# Mutating an antibody Fv against a Rhodospirillales cyclase

Target, a cyclase from Rhodospirillales: MWTGDEADRPPLDIDARWIRVTEVRSPFVLFEFTIGDPDLTVELIMPYPAFEEFRRVQHAIVDISPEAAAPLRALAARTPAAVAM

Starting heavy (HC) and light (LC) chains, each numbered sequentially: VH: DVQLQESGPSLVKPSQTLSLTCSVTGDSIYPNAESWIRKFPGNRLEYMGYVLYINFTYYNPSLKSRISITRDTSKNQYYLDLNSVTTEDTATYYCANVFADYWGQGTLVTVSA VL: DIVLTQSPATLSVTPGNSVSLSCRASQSDDGFNHWYQQKSHESPRLLIKYADTLASGIPSRFSGSGSGTDFTLSINSVETEDFGMYFCQQLDVNHFTFGGGTKLEIK

Co-folded model of the target and the binder:
Amino acid sequence: MWTGDEADRPPLDIDARWIRVTEVRSPFVLFEFTIGDPDLTVELIMPYPAFEEFRRVQHAIVDISPEAAAPLRALAARTPAAVAM
Amino acid sequence: DVQLQESGPSLVKPSQTLSLTCSVTGDSIYPNAESWIRKFPGNRLEYMGYVLYINFTYYNPSLKSRISITRDTSKNQYYLDLNSVTTEDTATYYCANVFADYWGQGTLVTVSA
Amino acid sequence: DIVLTQSPATLSVTPGNSVSLSCRASQSDDGFNHWYQQKSHESPRLLIKYADTLASGIPSRFSGSGSGTDFTLSINSVETEDFGMYFCQQLDVNHFTFGGGTKLEIK
Repeated sequence: MWTGDEADRPPLDIDARWIRVTEVRSPFVLFEFTIGDPDLTVELIMPYPAFEEFRRVQHAIVDISPEAAAPLRALAARTPAAVAM
Repeated sequence: DVQLQESGPSLVKPSQTLSLTCSVTGDSIYPNAESWIRKFPGNRLEYMGYVLYINFTYYNPSLKSRISITRDTSKNQYYLDLNSVTTEDTATYYCANVFADYWGQGTLVTVSA
Repeated sequence: DIVLTQSPATLSVTPGNSVSLSCRASQSDDGFNHWYQQKSHESPRLLIKYADTLASGIPSRFSGSGSGTDFTLSINSVETEDFGMYFCQQLDVNHFTFGGGTKLEIK
């Protein structure tokens, strides 16, 4: 989410896709997904392999909340690469 | 507060399809992610599967040829269909969120000729 | 498939005493162990998540420990409201499994 003043705000990219990981409840990843308009956001839950495929297919920019960072790394480390695809 | 409520028939004949509905009301912090769990006589629990917002599903491999879990977001309802039931499918059926930390009250379904 | 074996099947205890309930997985998985309580005529209630984390609203007399294949639920100073069934669960991408349960009853 953009937080600077309006003069420093990057141009709106209607094709940009953002993911903000808000929580990990193994094996599920909870995240916000935004397309184009930063105010248009949906909340999603996916098991980690599906989350990774979704992130890749969407070419999304990923932001991870501080609370989710360590659990997400642990979950990613436990998931074989073939299952993750 | 979120509430989950199971509904459907209490008696189903062998070889028929068991169909149940879960109605979700109230404000859930984990929207659009619903699971089904059943409890057999003798207190054994079985996680049956789940459905997510984008219709991503997981089914327990022991059930995968017979089970379907679907949803209708306009009604905030989730559905269980279990095909070709036998007396071994007699159980109390619960809907719950995918984490199993919020459960409905359960509905007993008996499969009997 | 992962099998979760809970022991003992039945545990009789006098209120005020402490107990430990065991859950053993047939193989180690990278999923997490959760514990549920189910009283007569009620739905299951989450007690412990991720082997050792107390769920919201659960009294501190409950605690969990363990890793790998061996997990324990402990209840310090059992109260009369604690009697009922206790289930462990493993939750992993490929495994959503419950144990067979332990019945906690008054001695």

All structures and binding changes here are computed predictions, not measurements.

## HC D to P at position 101, LC D to N at position 30

In the starting design, our first parent, HC D101 forms a salt bridge with target R25. LC D30 rests against target R78 and makes a backbone hydrogen bond with it. Now, when it comes to these mutations, predicted binding gets worse. No reliable pose emerges, but removing acids beside arginines is a plausible cost.

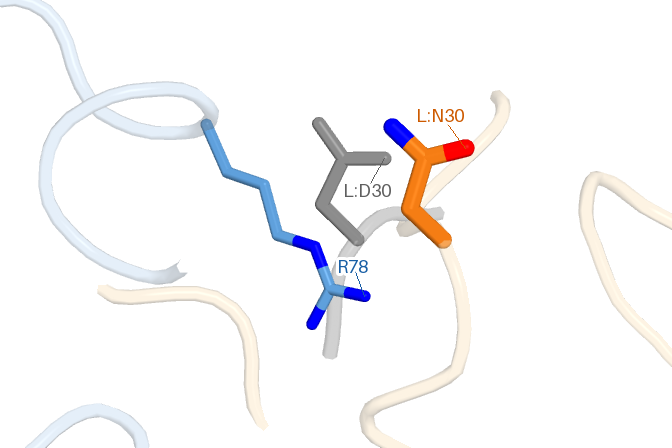
LC D to N at position 30 beside target R78, with the old side chain gray, the new orange and the target blue. Here and below, any dashes link polar atoms that lie close in one sampled model; some don't hold up in repeat predictions, and the text doesn't count them.

## HC F to L at position 99, LC F to N at position 96

HC F99 lies against target R25, F28, L30 and I45, and LC F96 also meets target F28. With both rings replaced, the modelled hold loosens. The pose is uncertain, though nonpolar cover for target F28 probably shrinks.

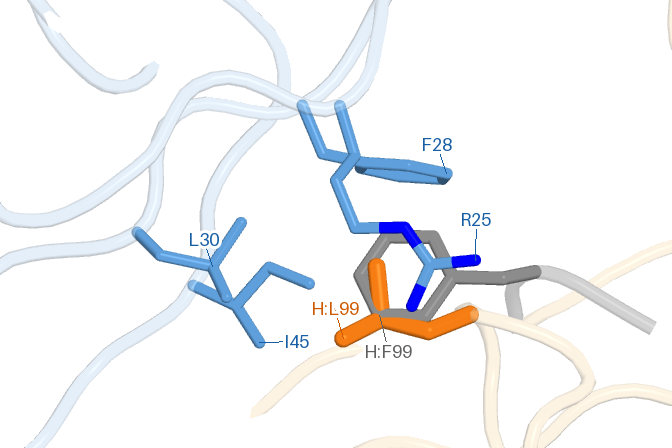
HC F to L at position 99, with target R25, F28, L30 and I45.

## HC Y to T at position 30, LC D to Y at position 30

HC Y30 hydrogen-bonds to target E23 and R25 and touches target L30 and I45, while LC D30 contacts target R78. Once both mutations are in, expected affinity is lower. The new contacts are unresolved; threonine may lack the tyrosine's reach.

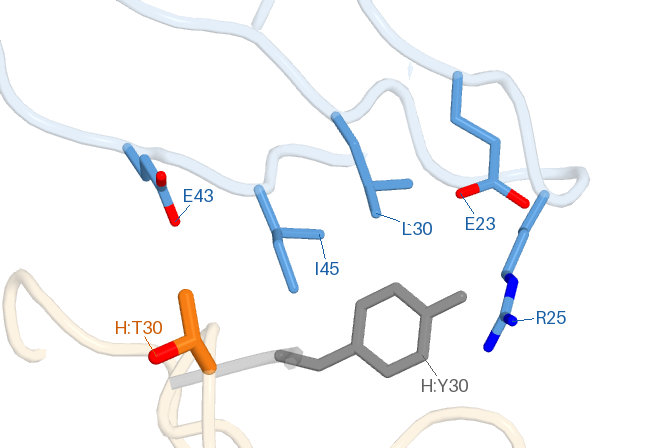
HC Y to T at position 30, with target E23, R25, L30 and I45.

## HC Y to Q at position 50, LC V to W at position 93

HC Y50 touches target F28, and LC V93 touches target P27 and P49. For this pair, predicted binding gets worse. Without a dependable structure, crowding by tryptophan is only a guess.

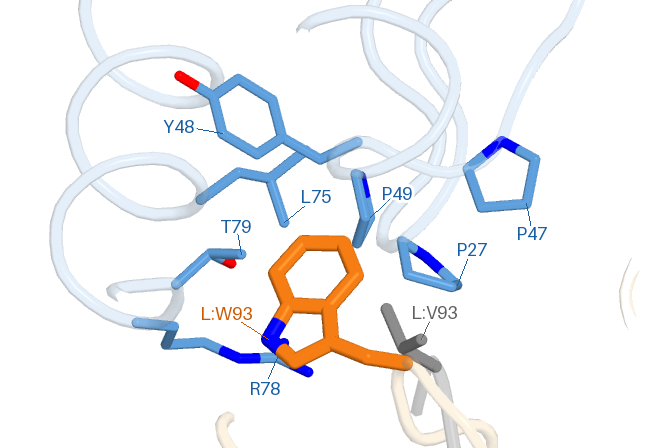
LC V to W at position 93, with target P27, P49 and R78.

## LC D to Y at position 92

LC D92 only grazes target P27. With tyrosine here, the computed hold loosens. The candidate cannot be placed reliably, and the parent's faint contact does not explain the loss.

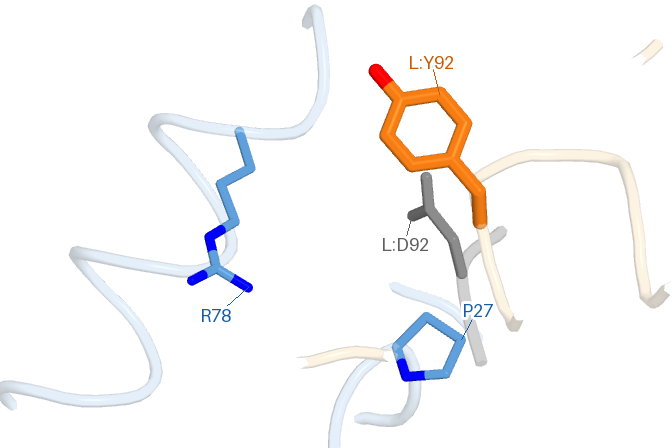
LC D to Y at position 92, with target P27 and R78.

## HC L to R at position 52

HC L52 brushes target I45, M46 and P47. Once arginine is in the sequence, predicted affinity is lower. Its placement is uncertain, but a charge probably suits this nonpolar stretch poorly.

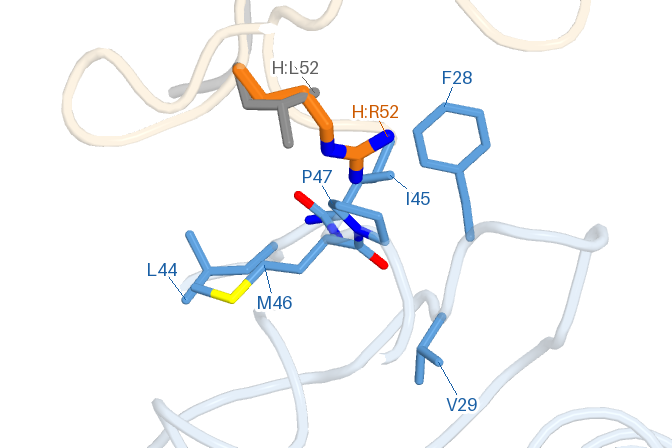
HC L to R at position 52, overlaid on the parent's pose near target I45, M46 and P47.

## HC V to Y at position 98, LC Y to H at position 50

HC V98 contacts target F28, and LC Y50 hydrogen-bonds to the backbone of target S26. When it comes to this candidate, modelled binding gets worse. No pose is trustworthy; tyrosine might crowd target F28, or histidine might miss the hydrogen bond.

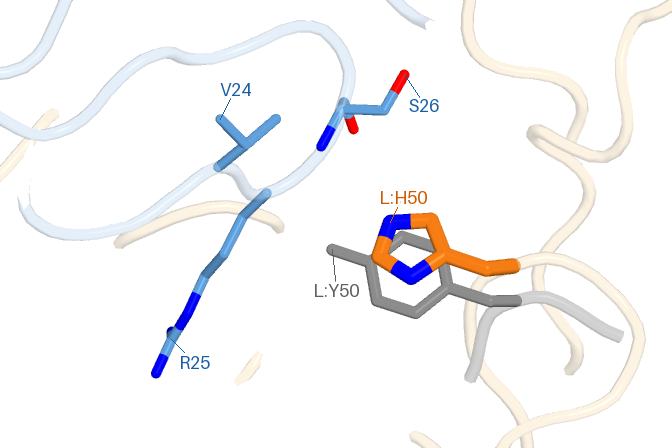
LC Y to H at position 50, with target V24, R25 and S26.

## LC D to Y at position 30, LC V to N at position 93

LC D30 meets target R78, while LC V93 leans on target P27 and P49. With these mutations, the predicted hold loosens. The geometry is unsettled, and losing either the charge or the nonpolar contact could be responsible.

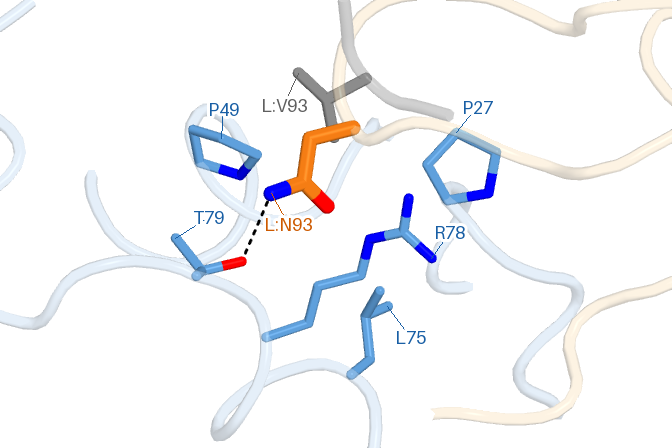
LC V to N at position 93, with target P27, P49 and R78.

## HC Y to V at position 53, LC F to D at position 32

The parent is still the starting design, where HC Y53 rests on target L44, and LC F32 on target S26 and R78. Once valine and aspartate are in, predicted affinity is higher, and this candidate becomes the parent.

LC D32 hydrogen-bonds to target S26 and forms a salt bridge with target R78. HC V53 only skims target L44, and LC K49 now sits near the like-charged target R25. The new polar bonds plausibly outweigh these drawbacks, although neither mutation is tested alone.

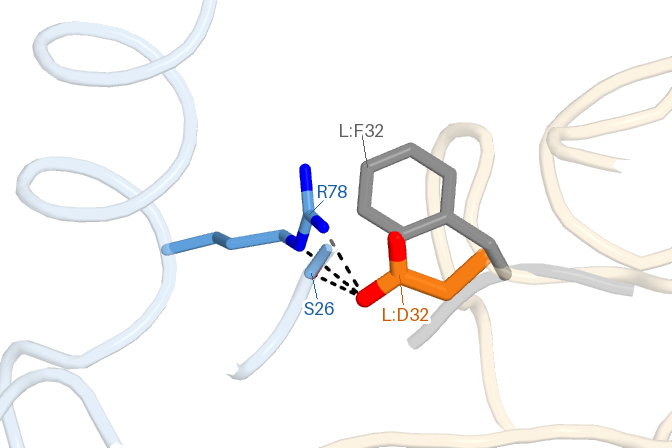
LC F to D at position 32, with target S26 and R78.

## LC L to S at position 91

LC L91 sits against target P27. Now, when it comes to serine here, predicted binding gets better, and the mutation is carried forward.

LC S91 hydrogen-bonds to target S26 and fits against target S26 and P27. LC D30 gains a salt bridge with target R78, LC F96 replaces LC V93 against target P27, and LC K49 is no longer close to target R25. A small polar residue seems to let the chain settle better around this target loop.

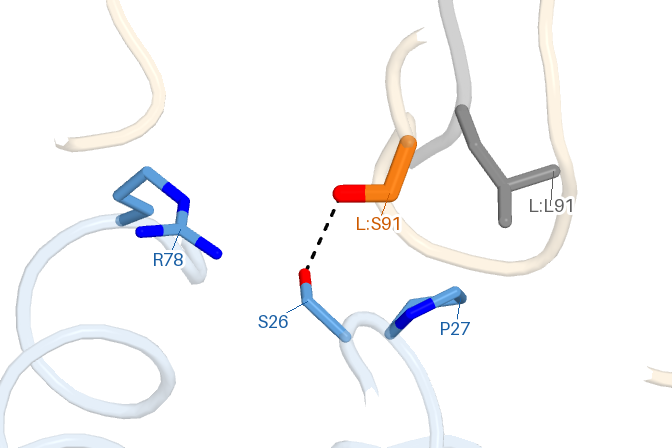
LC L to S at position 91, with target S26, P27 and R78.

## HC V to R at position 53, HC I to L at position 54

In this parent, HC V53 scarcely reaches target E43, and HC I54 contacts target M46. With arginine and leucine, the modelled hold tightens, giving a new parent.

HC R53 hydrogen-bonds to the backbone of target E43 and lies along target L44, while HC L54 meets target L44 and F54. Arginine's reach, leucine's different branching, or both may improve the fit along this strand.

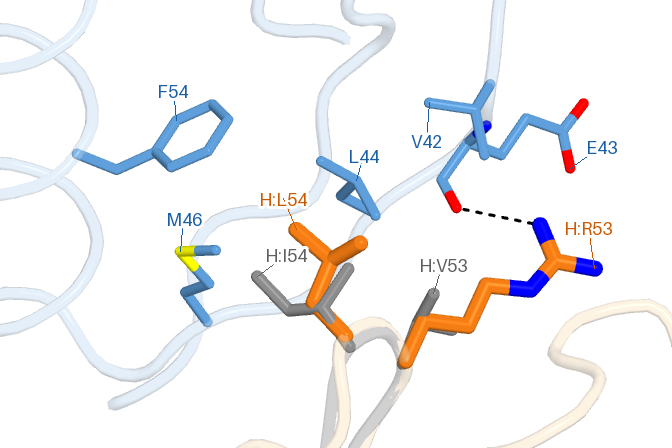
HC V to R at position 53 and I to L at position 54, with target E43, L44, M46 and F54.

## HC L to Y at position 52, HC L to I at position 54

HC L52 now rests on target I45, and HC L54 on target L44 and F54. Once both leucines are replaced, expected affinity is far lower. No convincing pose is found. Tyrosine may be too bulky, and restoring isoleucine may undo useful packing.

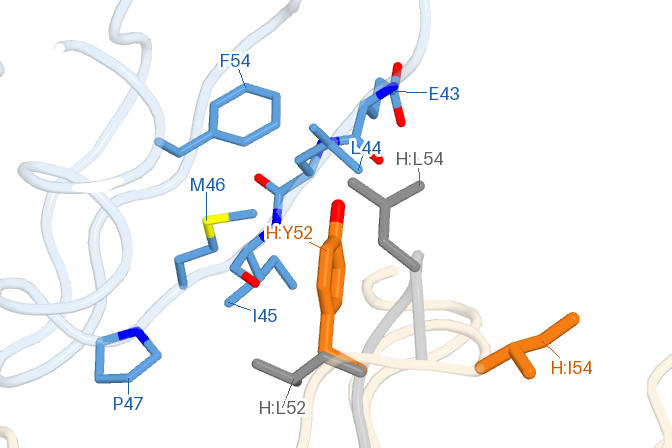
HC L to Y at position 52 and L to I at position 54, overlaid on the parent's pose near target L44, I45 and F54.

## HC V to F at position 98, LC N to F at position 94

HC V98 touches target F28, and LC N94 touches target P47. For these two phenylalanines, predicted binding gets much worse. The arrangement is unclear, but crowding would also fit the earlier result with tyrosine at HC position 98.

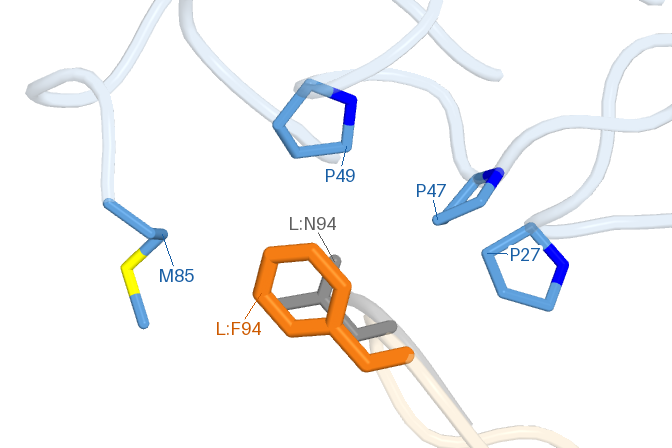
LC N to F at position 94, with target P27, P47 and P49.

## HC D to E at position 101, LC V to N at position 93

HC D101 pairs with target R25, and LC V93 contacts target P49 and P80. With glutamate and asparagine, the computed hold loosens.

HC E101 keeps the salt bridge, but LC N93 only grazes target P27, P47 and P49, and LC D30 loses its bridge to target R78. Polar asparagine probably suits these prolines less well than valine.

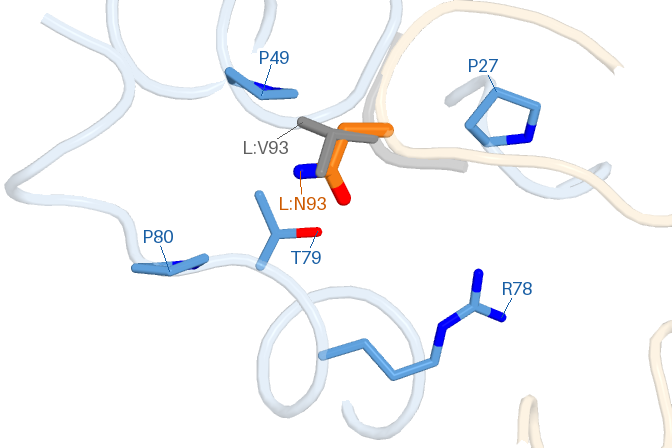
LC V to N at position 93, with target P27, P49, R78 and P80.

## HC F to Q at position 99, LC D to L at position 92

HC F99 spans target R25, F28, L30 and I45, whereas LC D92 just brushes target P27. Once both mutations are in, predicted affinity is far lower. The pose is unreliable, but losing the well-packed ring is a likely cause.

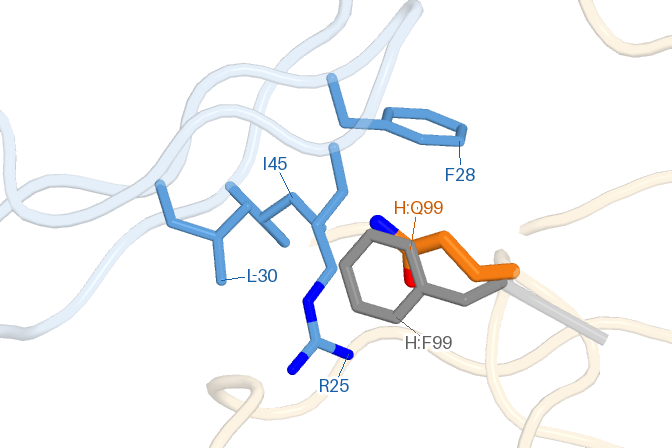
HC F to Q at position 99, with target R25, F28, L30 and I45.

## HC Y to G at position 50, HC F to I at position 56

HC Y50 meets target F28, and HC F56 meets target P47 and A50. When it comes to these smaller residues, modelled binding stays about where it was, and the parent is kept.

HC G50 makes no lasting contact, while HC I56 touches target M46 and P47. HC L52 and Y58 reach target F28, and HC Y58 also reaches target P27. These gains may offset the losses: LC S91 and F96 leave target P27, and LC S91 gives up its hydrogen bond.

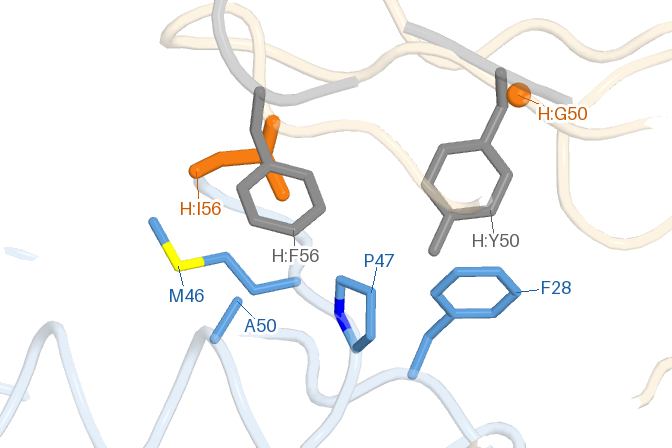
HC Y to G at position 50 and F to I at position 56, with target F28, M46, P47 and A50.

## HC D to E at position 101

HC D101 forms its salt bridge with target R25. With glutamate alone, the predicted hold is essentially unchanged, and the parent stays. The bridge persists, so either acid appears to serve. This points to LC N93 as the cause of the earlier paired loss.

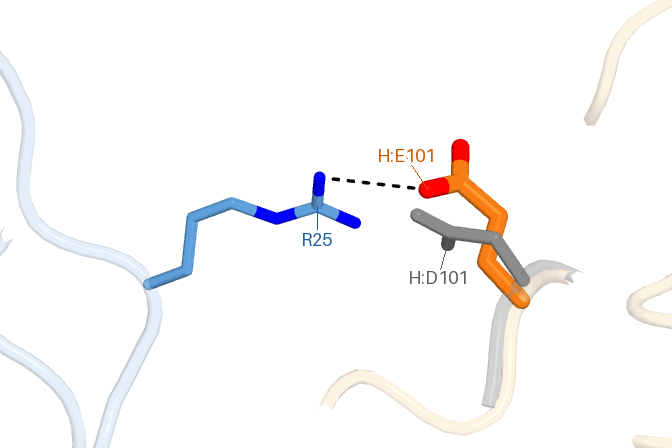
HC D to E at position 101, with target R25.

## The resulting design and what the target favors

The best design carries HC R53 and L54 with LC D32 and S91. Its interface is confidently modelled, and it is predicted to bind far better than the start.

Final sequences: VH: DVQLQESGPSLVKPSQTLSLTCSVTGDSIYPNAESWIRKFPGNRLEYMGYVLRLNFTYYNPSLKSRISITRDTSKNQYYLDLNSVTTEDTATYYCANVFADYWGQGTLVTVSA VL: DIVLTQSPATLSVTPGNSVSLSCRASQSDDGDNHWYQQKSHESPRLLIKYADTLASGIPSRFSGSGSGTDFTLSINSVETEDFGMYFCQQSDVNHFTFGGGTKLEIK

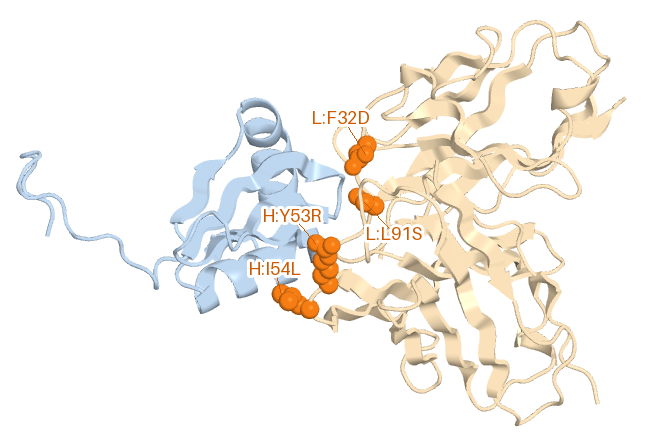
The whole complex, with the target pale blue, the binder pale orange and side chains changed from the start as orange spheres.

The predictions favor a nonpolar center, with HC F99, HC V98 and LC F96 around target F28, and HC Y30 covering target L30 and I45 while hydrogen-bonding to target E23. Around it, they favor acids facing arginines: D or E at HC position 101 for target R25, and LC D30 and D32 for target R78.

Small, polar LC S91 suits target S26 and P27, and is the only gain traced to a single mutation. Nonpolar LC V93 suits target P49 and P80, while HC L52, R53 and L54 supply packing and a backbone hydrogen bond along target E43 to I45.

The predictions disfavor arginine at HC position 52, tyrosine at LC position 92 and asparagine at LC position 93. Paired mutations also argue, less directly, against removing the rings of HC Y30 and F99 or adding rings at HC positions 52 and 98 and LC positions 30, 93 and 94.